# Reshaping a nanobody against a Lacihabitans DUF2384 protein

The target is a DUF2384 domain-containing protein from Lacihabitans, possibly just one domain of it, and the binder is a 113-residue nanobody.

Target sequence: MGLFVVEDVQYTYGSTPKERSVLDIIKSVREGMKYDSFANLSLKMPFTISEWSSFLHVSERTMLRYKNDNLSFDAAQTDKIYQLSMIYEKGLSVFGEKVYFDIWLNTQNVALGGLKPKELLDNSFGLGLVSDELIRIEHGVLA

Starting nanobody: QVQLVESGGGLVQPGRSLRLSCAASGYDFSLFSRAWYRQAPGKQRELVASILYSGSTNYADSVKGRFTISRDNGKNTVYLQMNSLKPEDTAVYYCNVWLFDYWGQGTQVTVSS

Predicted starting complex, target first:
């Protein structure tokens, strides 16, 4: 199962179509997501600007500045926005309807130590717990 | 930056088939819902087909049984197989990544004798 056995260390990254696709992703993340793009997706997700500020580890004042000047989020913030977006898409698929998933995000959950799932979205361990719970629900293992 | 590029449109006779492709770059969208919309002259853009993260699909009533949406996550690409084309299917077809509201520039499909 050795997927990446490298026999020639001189092989340069980006010389195959797959590797060029990964380089494009890295470039996009490094350029950062503009606030207007973030604003569009945030309208579809059930989080306040205060909650987003917590998830992205920026002040609400900084978020307002990004909004007013259409600034780009940095690479780490952009990556976090994409990670939260992937979890949200998974939840929509698992629950079938937005209203049910949005309620789940905001409801205390025994499987998550009595916390609301949305309270766990501000750090990588919490994202992992929420993602794992969604996977269990998706595969028919009821919580 | 994220780009979506549609291809595969053209002029065809009624009853024929076309396969549209939408290649995405700038991020891996394999875990996101993808969709095809179309816009005929003077009309609003309408949803044609969608495919969710789970693989579940949804179709407009006007295309059910004739169109099939599919995806190849290894190529970051979504497809629309359009069979039994009718003049009413004439439109510019757009793909999008639903959550981010990312759109391609569109590909023209014209169904005419």
């Amino acid at each position: 199962m050795g997927l990446f056995v490298v026999e020639d260390v001189q092989y340069t990254y980006g010389s195959t179509p797959k590797e060029r696709s990964v380089l494009d992703i890295i470039k996009s993340v490094r350029e950062g997501m503009k606030y207007d793009s973030f604003a569009n997706l945030s309208l579809k997700m059930p989080f306040t600007i205060s909650e987003w500020s917590s998830f992205l580890h920026v002040s609400e004042r900084t978020m307002l500045r990004y909004k007013n000047d259409n600034l780009s989020f940095d690479a780490a913030q952009t990556d976090k926005i994409y990670q939260l977006s992937m979890i949200y898409e998974k939840g929509l698929s698992v629950f079938g309807e937005k209203v049910y998933f949005d309620i789940w995000l905001n409801t205390q959950n025994v499987a998550l130590g009595g916390l609301k799932p949305k309270e766990l979205l501000d750090n990588s361990f919490g994202l992992g717990l929420v993602s794992d719970e969604l996977i269990r629900i998706e595969h028919g293992v009821l919580a | 930056q994220v780009q979506l590029v549609e291809s595969g449109g053209g002029l065809v006779q009624p009853g024929r088939s076309l396969r549209l492709s939408c290649a995405a770059s700038g991020y891996d969208f394999s875990l996101f819902s993808r969709a095809w919309y179309r816009q005929a002259p003077g009309k609003q853009r309408e949803l044609v087909a969608s495919i969710l993260y789970s693989g579940s699909t949804n179709y407009a009533d006007s295309v059910k049984g004739r169109f099939t949406i599919s995806r190849d996550n290894g190529k970051n690409t979504v497809y629309l197989q359009m069979n039994s084309l009718k003049p009413e299917d004439t439109a510019v077809y757009y793909c999008n990544v639903w959550l981010f509201d990312y759109w391609g520039q569109g590909t023209q499909v014209t169904v005419s004798s």

Numbering runs sequentially along each chain and follows no antibody scheme. Every structure and outcome here is an in silico prediction from a model of the interface, and none is measured.

The starting nanobody sits on a largely helical surface. In CDR1, Y27 lies against target I25 and Y82, L31 meets target M86, F32 covers target S85, M86 and E89, and S33 hydrogen-bonds to that glutamate. Y53 of CDR2 rests on target K90 and S93. In CDR3, W98, L99 and F100 spread over a patch including target L41, K44, M45 and L92, while Y102 hydrogen-bonds to target Y82. Each step is compared with the incumbent, the best design so far.

## Step 1: Y53E and L99W

With Y53E and L99W, predicted binding is sharply reduced. The model cannot place the variant reliably, so only the old contacts are informative. Glutamate removes the ring resting on target K90 and S93, and tryptophan may be too bulky where leucine fits among target K44, M45, S85 and E89. Either swap could be responsible.

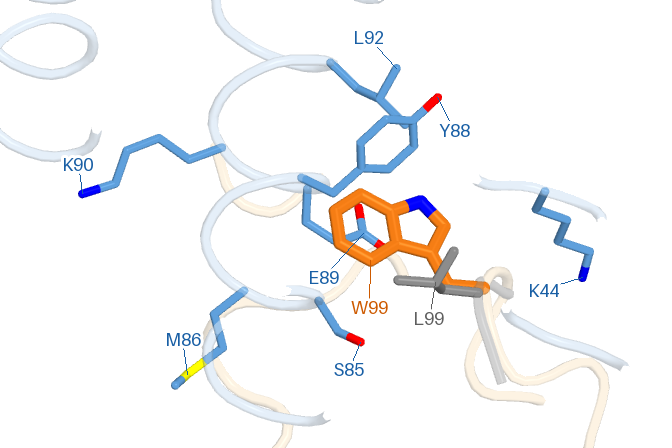
L99W laid onto the earlier pose near target K44, S85 and E89, with the old side chain gray, the new one orange and target residues blue. These views use one predicted model apiece and draw its polar contacts as dashes; only those that persist from model to model count as bonds in the text.

## Step 2: Y27K and F32L

Y27K with F32L ranks far lower than the starting design and yields no dependable pose. CDR1 gives up two aromatic rings at once. Lysine is probably a poor stand-in against target I25 and Y82, and leucine offers less surface to target S85, M86 and E89, but their effects cannot be separated.

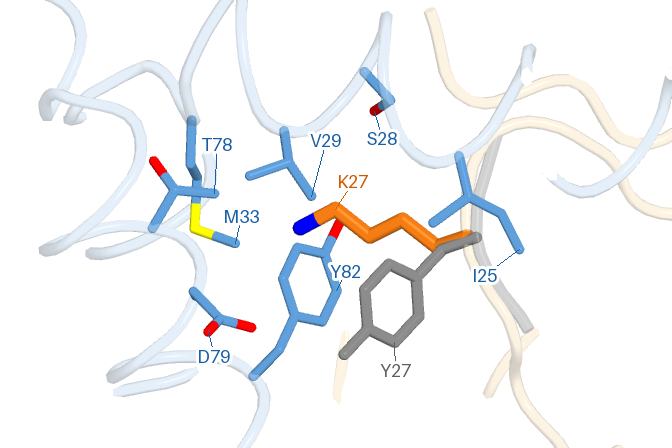
Y27K superimposed on the earlier pose, beside target I25, S28 and Y82.

## Step 3: L31K and L99I

The pairing of L31K and L99I is predicted to be severely damaging. Its placement is too uncertain to yield contacts. Lysine brings a charge where L31 touches the nonpolar target M86. Isoleucine stays hydrophobic but branches nearer the backbone, which could spoil the fit by target K44 and M45.

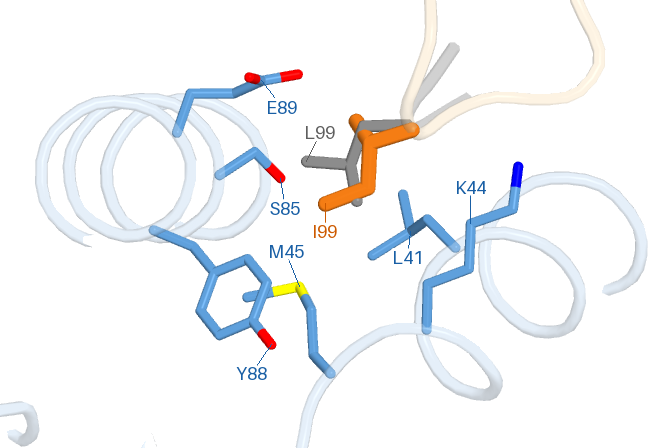
L99I overlaid on the earlier pose, among target K44, M45, S85 and E89.

## Step 4: G26Y

G26Y is predicted to be tolerated, ranking about level with the incumbent. The CDR1 glycine only grazes target D24, I25 and S28. Tyrosine settles against that aspartate, and binder L99 picks up target Y88. There is apparently room for a ring here but little to gain from one, and the starting design stays.

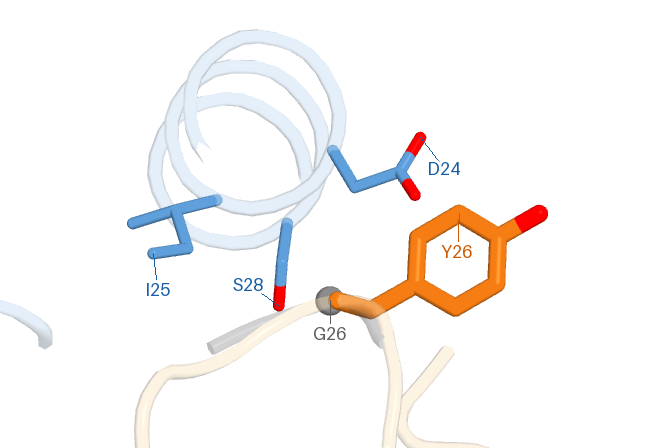
G26Y beside target D24, I25 and S28.

## Step 5: Y53L and L99R

Y53L together with L99R ranks much lower, with no trustworthy pose. Leucine shortens the side chain facing target K90 and S93. Arginine at 99 could in principle pair with target E89, but it also brings positive charge toward target K44 and M45. That mismatch is plausible, though the swap is not isolated.

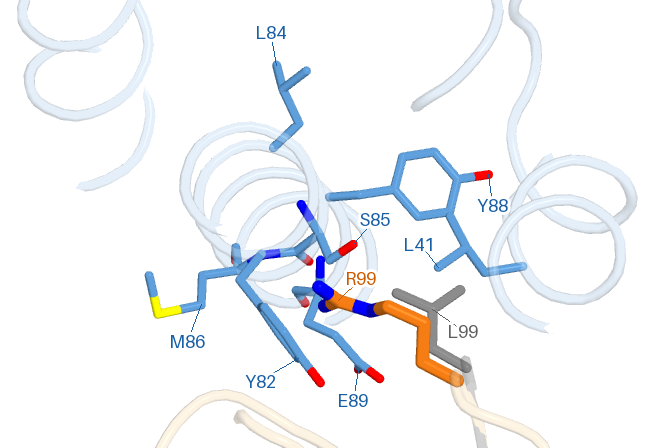
L99R placed on the earlier pose, near target L41, S85 and E89.

## Step 6: G26K and F100P

Predicted binding falls steeply with G26K and F100P, and the model settles on no convincing arrangement. Proline removes the ring lying against target M33, L41, Y82 and S85, and constrains the CDR3 backbone. Since position 26 has already accepted tyrosine, proline is the likelier cause, although the lysine's charge could also matter.

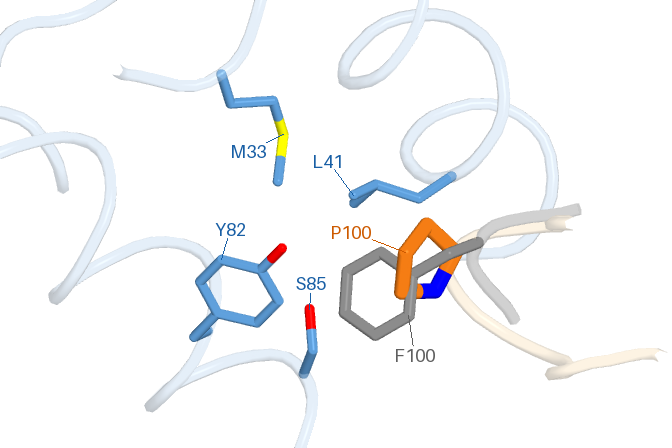
F100P laid onto the earlier pose, facing target M33, L41, Y82 and S85.

## Step 7: D28L and Y53S

With D28L and Y53S, predicted binding is greatly improved, and this variant becomes the incumbent. Binder D28 hardly reaches target I25, whereas leucine nestles against target Y82 and makes a backbone hydrogen bond to target D24. S53 keeps no lasting contact.

The pose also shifts. Binder Y27 leaves target I25 and Y82 to lie along R20, with backbone hydrogen bonds to target S21 and D24, while binder L99 loses target E89. Leucine probably suits the nonpolar patch better than a carboxylate, but trimming Y53 may be what permits the move, so the credit belongs to the pair.

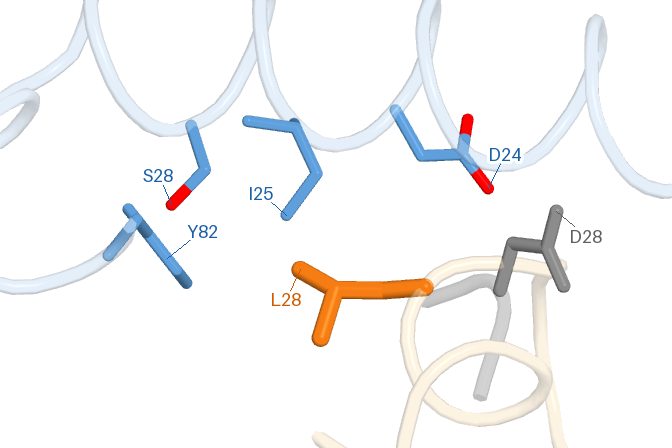
D28L near target D24, I25 and Y82, with the old binder laid onto the new pose.

## Step 8: S33T

S33T is predicted to be advantageous and is carried forward. Both serine and threonine hydrogen-bond to target E89 through backbone and side chain, so the contacts do not explain the gain. Threonine's branching may hold the hydroxyl more steadily in place.

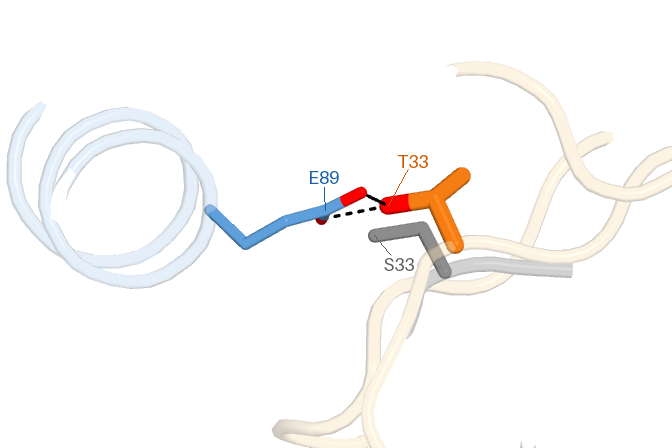
S33T next to target E89.

## Step 9: L31Q and L99K

L31Q combined with L99K ranks far below the incumbent and cannot be positioned with confidence. In the current pose, binder L31 touches target S21, and L99 sits among target L41, K44, M45 and S85. Both swaps replace leucine with something polar, and a lysine beside target K44 looks particularly unfavorable, though neither is tested alone.

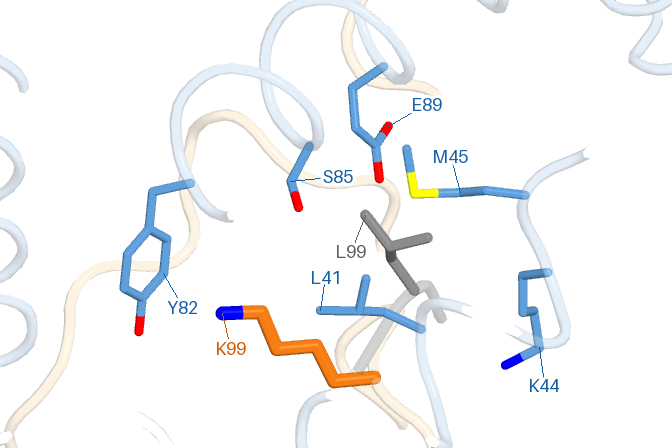
L99K superimposed on the earlier pose, by target L41, K44 and M45.

## Step 10: F32W and S54G

F32W with S54G is predicted to be strongly damaging. Locally, little changes: tryptophan covers target S85, M86 and E89 as phenylalanine does, and glycine replaces the serine's hydrogen bond to target S93 with a backbone one. However, binder Y27 loses target R20, and L28 loses hold of target D24. The larger ring may displace CDR1, or glycine may loosen CDR2.

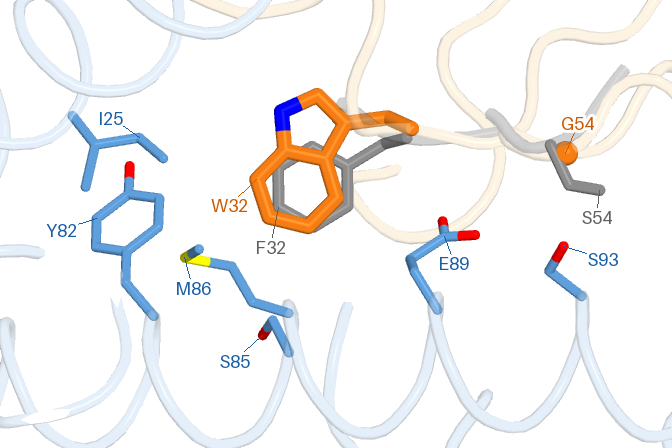
F32W and S54G with target S85, M86, E89 and S93.

## Step 11: F32V and L99F

F32V and L99F together reduce predicted binding drastically, leaving no reliable pose. Valine is probably too short to span target S85, M86 and E89, while phenylalanine may crowd the site by target L41 and M45. Both are hydrophobic, which suggests that shape matters at one or both positions.

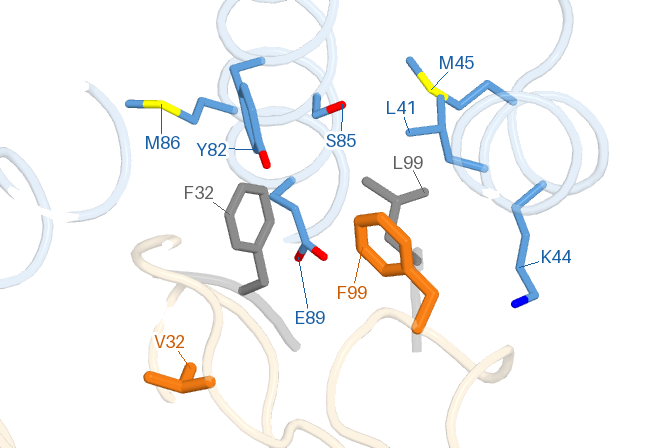
L99F and F32V overlaid on the earlier pose, near target L41, M45, S85 and M86.

## Step 12: L31F

L31F leaves predicted binding essentially unchanged. Leucine touches only target S21, while phenylalanine also reaches target V22, I25 and M86. The ring suits this nonpolar patch chemically, yet the wider contact brings no clear advantage, and the incumbent keeps its leucine.

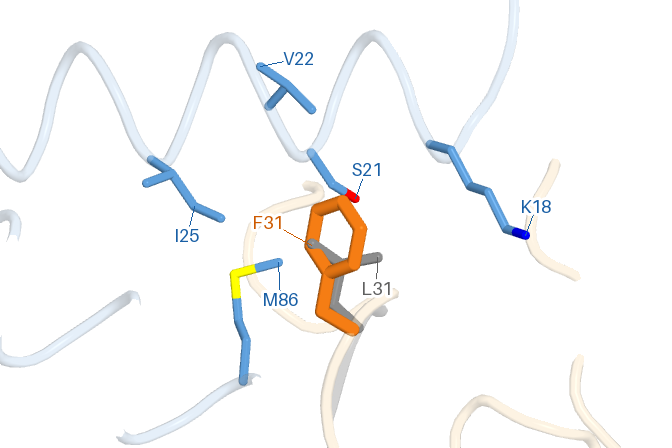
L31F among target S21, V22, I25 and M86.

## Step 13: Y27T and S30R

The variant with Y27T and S30R ranks much lower. Threonine only brushes target D24, giving up the tyrosine's contact with target R20 and its backbone hydrogen bonds. Arginine trades the serine's hydrogen bond to target S21 for contact with target P17 and K18.

Binder L28 also loses target D24, and F32 loses target M86. CDR1 seems to be peeling away, and a new hydrogen bond from binder S53 to target S93 does not compensate.

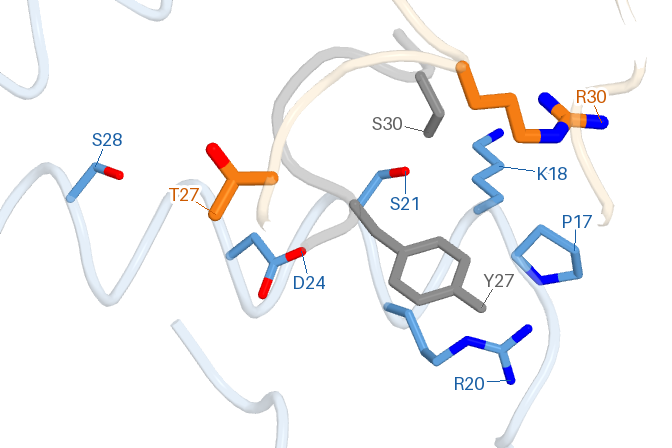
Y27T and S30R alongside target P17, K18, R20, S21 and D24.

## Step 14: G26S and L31F

G26S with L31F ranks higher, making this the new incumbent. F31 again reaches target S21, V22, I25 and M86, while S26, like glycine, only skims target D24. New backbone hydrogen bonds join framework G74 to target R20 and binder F100 to target N40, though the one from binder L28 to target D24 goes.

Because L31F alone is neutral, the gain seems to need the serine, by itself or with the ring. Its direct contacts offer no explanation, but replacing glycine may restrict the loop usefully.

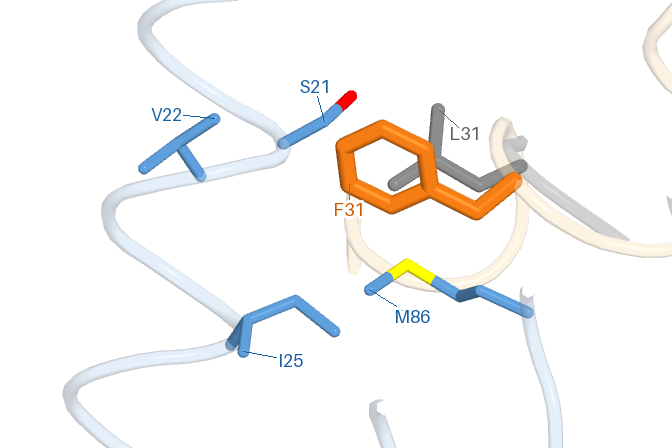
L31F against target S21, V22, I25 and M86.

## Step 15: Y27H and F100I

With Y27H and F100I, predicted binding is reduced. Histidine retains the backbone hydrogen bonds to target S21 and D24 and adds a hydrogen bond to target R20. Isoleucine only grazes target L41, losing the phenylalanine's contact with target Y82 and its backbone bond to target N40. Binder F32 also slips off target M86. The losses point toward position 100, without isolating it.

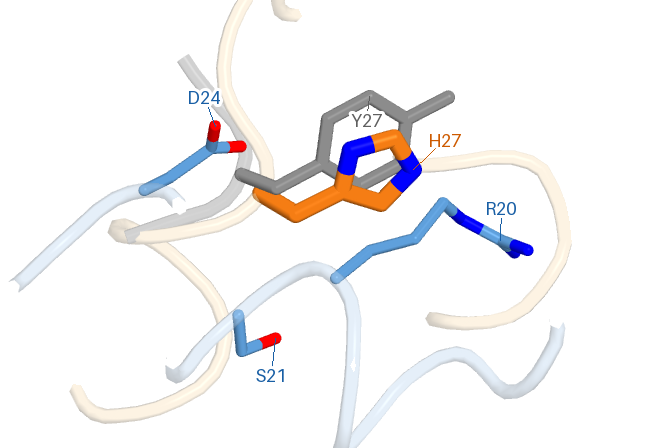
Y27H beside target R20, S21 and D24.

## Step 16: W98Y

W98Y alone is predicted to be damaging. Tyrosine preserves the contact and backbone hydrogen bond with target K44 but no longer reaches target Y88, L92 or K98. Binder L99 gains target Y88 and Y27 gains target D24, which is not enough. The breadth of the indole appears to be what this site rewards.

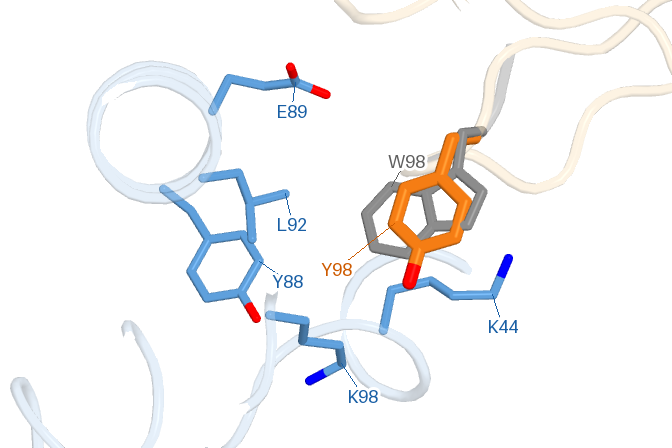
W98Y near target K44, Y88, L92 and K98.

## Step 17: L52F

L52F is predicted to be tolerated, with no real change in rank. The CDR2 leucine touches target S93, and phenylalanine extends to target L92, while binder Y27 gains contact with target D24. The extra bulk seems to fit without adding much, so the incumbent stands.

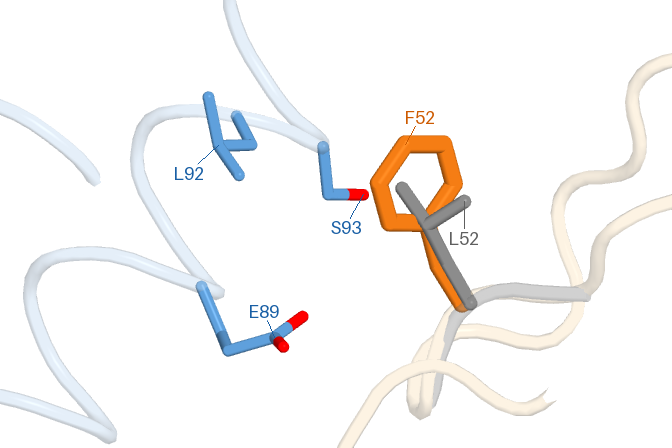
L52F by target E89, L92 and S93.

## The best design and what the target wants

The best design is that of step 14, carrying G26S, D28L, L31F, S33T and Y53S. It ranks far higher than the start, and its interface is predicted with confidence.

Final nanobody: QVQLVESGGGLVQPGRSLRLSCAASSYLFSFFTRAWYRQAPGKQRELVASILSSGSTNYADSVKGRFTISRDNGKNTVYLQMNSLKPEDTAVYYCNVWLFDYWGQGTQVTVSS

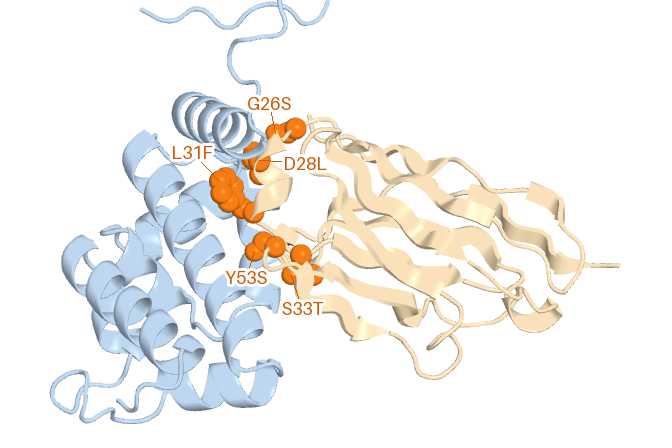
The final complex, with the target pale blue, the binder pale orange and side chains that differ from the start as orange spheres.

The predictions favor a CDR1 that presents nonpolar side chains to target V22, I25, Y82 and M86, with leucine at 28 and phenylalanine at 31 and 32. Polar contacts flank them: the backbone of Y27 binds target S21 and D24, S30 binds target S21, and T33, preferred over serine, binds target E89. Serine at 26 helps in the company of F31. In CDR2, a small residue at 53 accompanies the largest gain, and S54 hydrogen-bonds to target S93.

In CDR3, the predictions favor tryptophan at 98 to span target K44, Y88 and L92, leucine at 99 against target L41 and M45, and phenylalanine at 100 against target L41 and Y82. Binder D101 adds a salt bridge to target K44.

The changes to avoid are shrinking W98, replacing F32, L99 or F100, and removing the ring at 27. Only the first rests on a single swap, and the others come from pairs. Extra bulk at 26 or 52 adds contact without improving predicted binding, so a larger interface is not by itself a better one.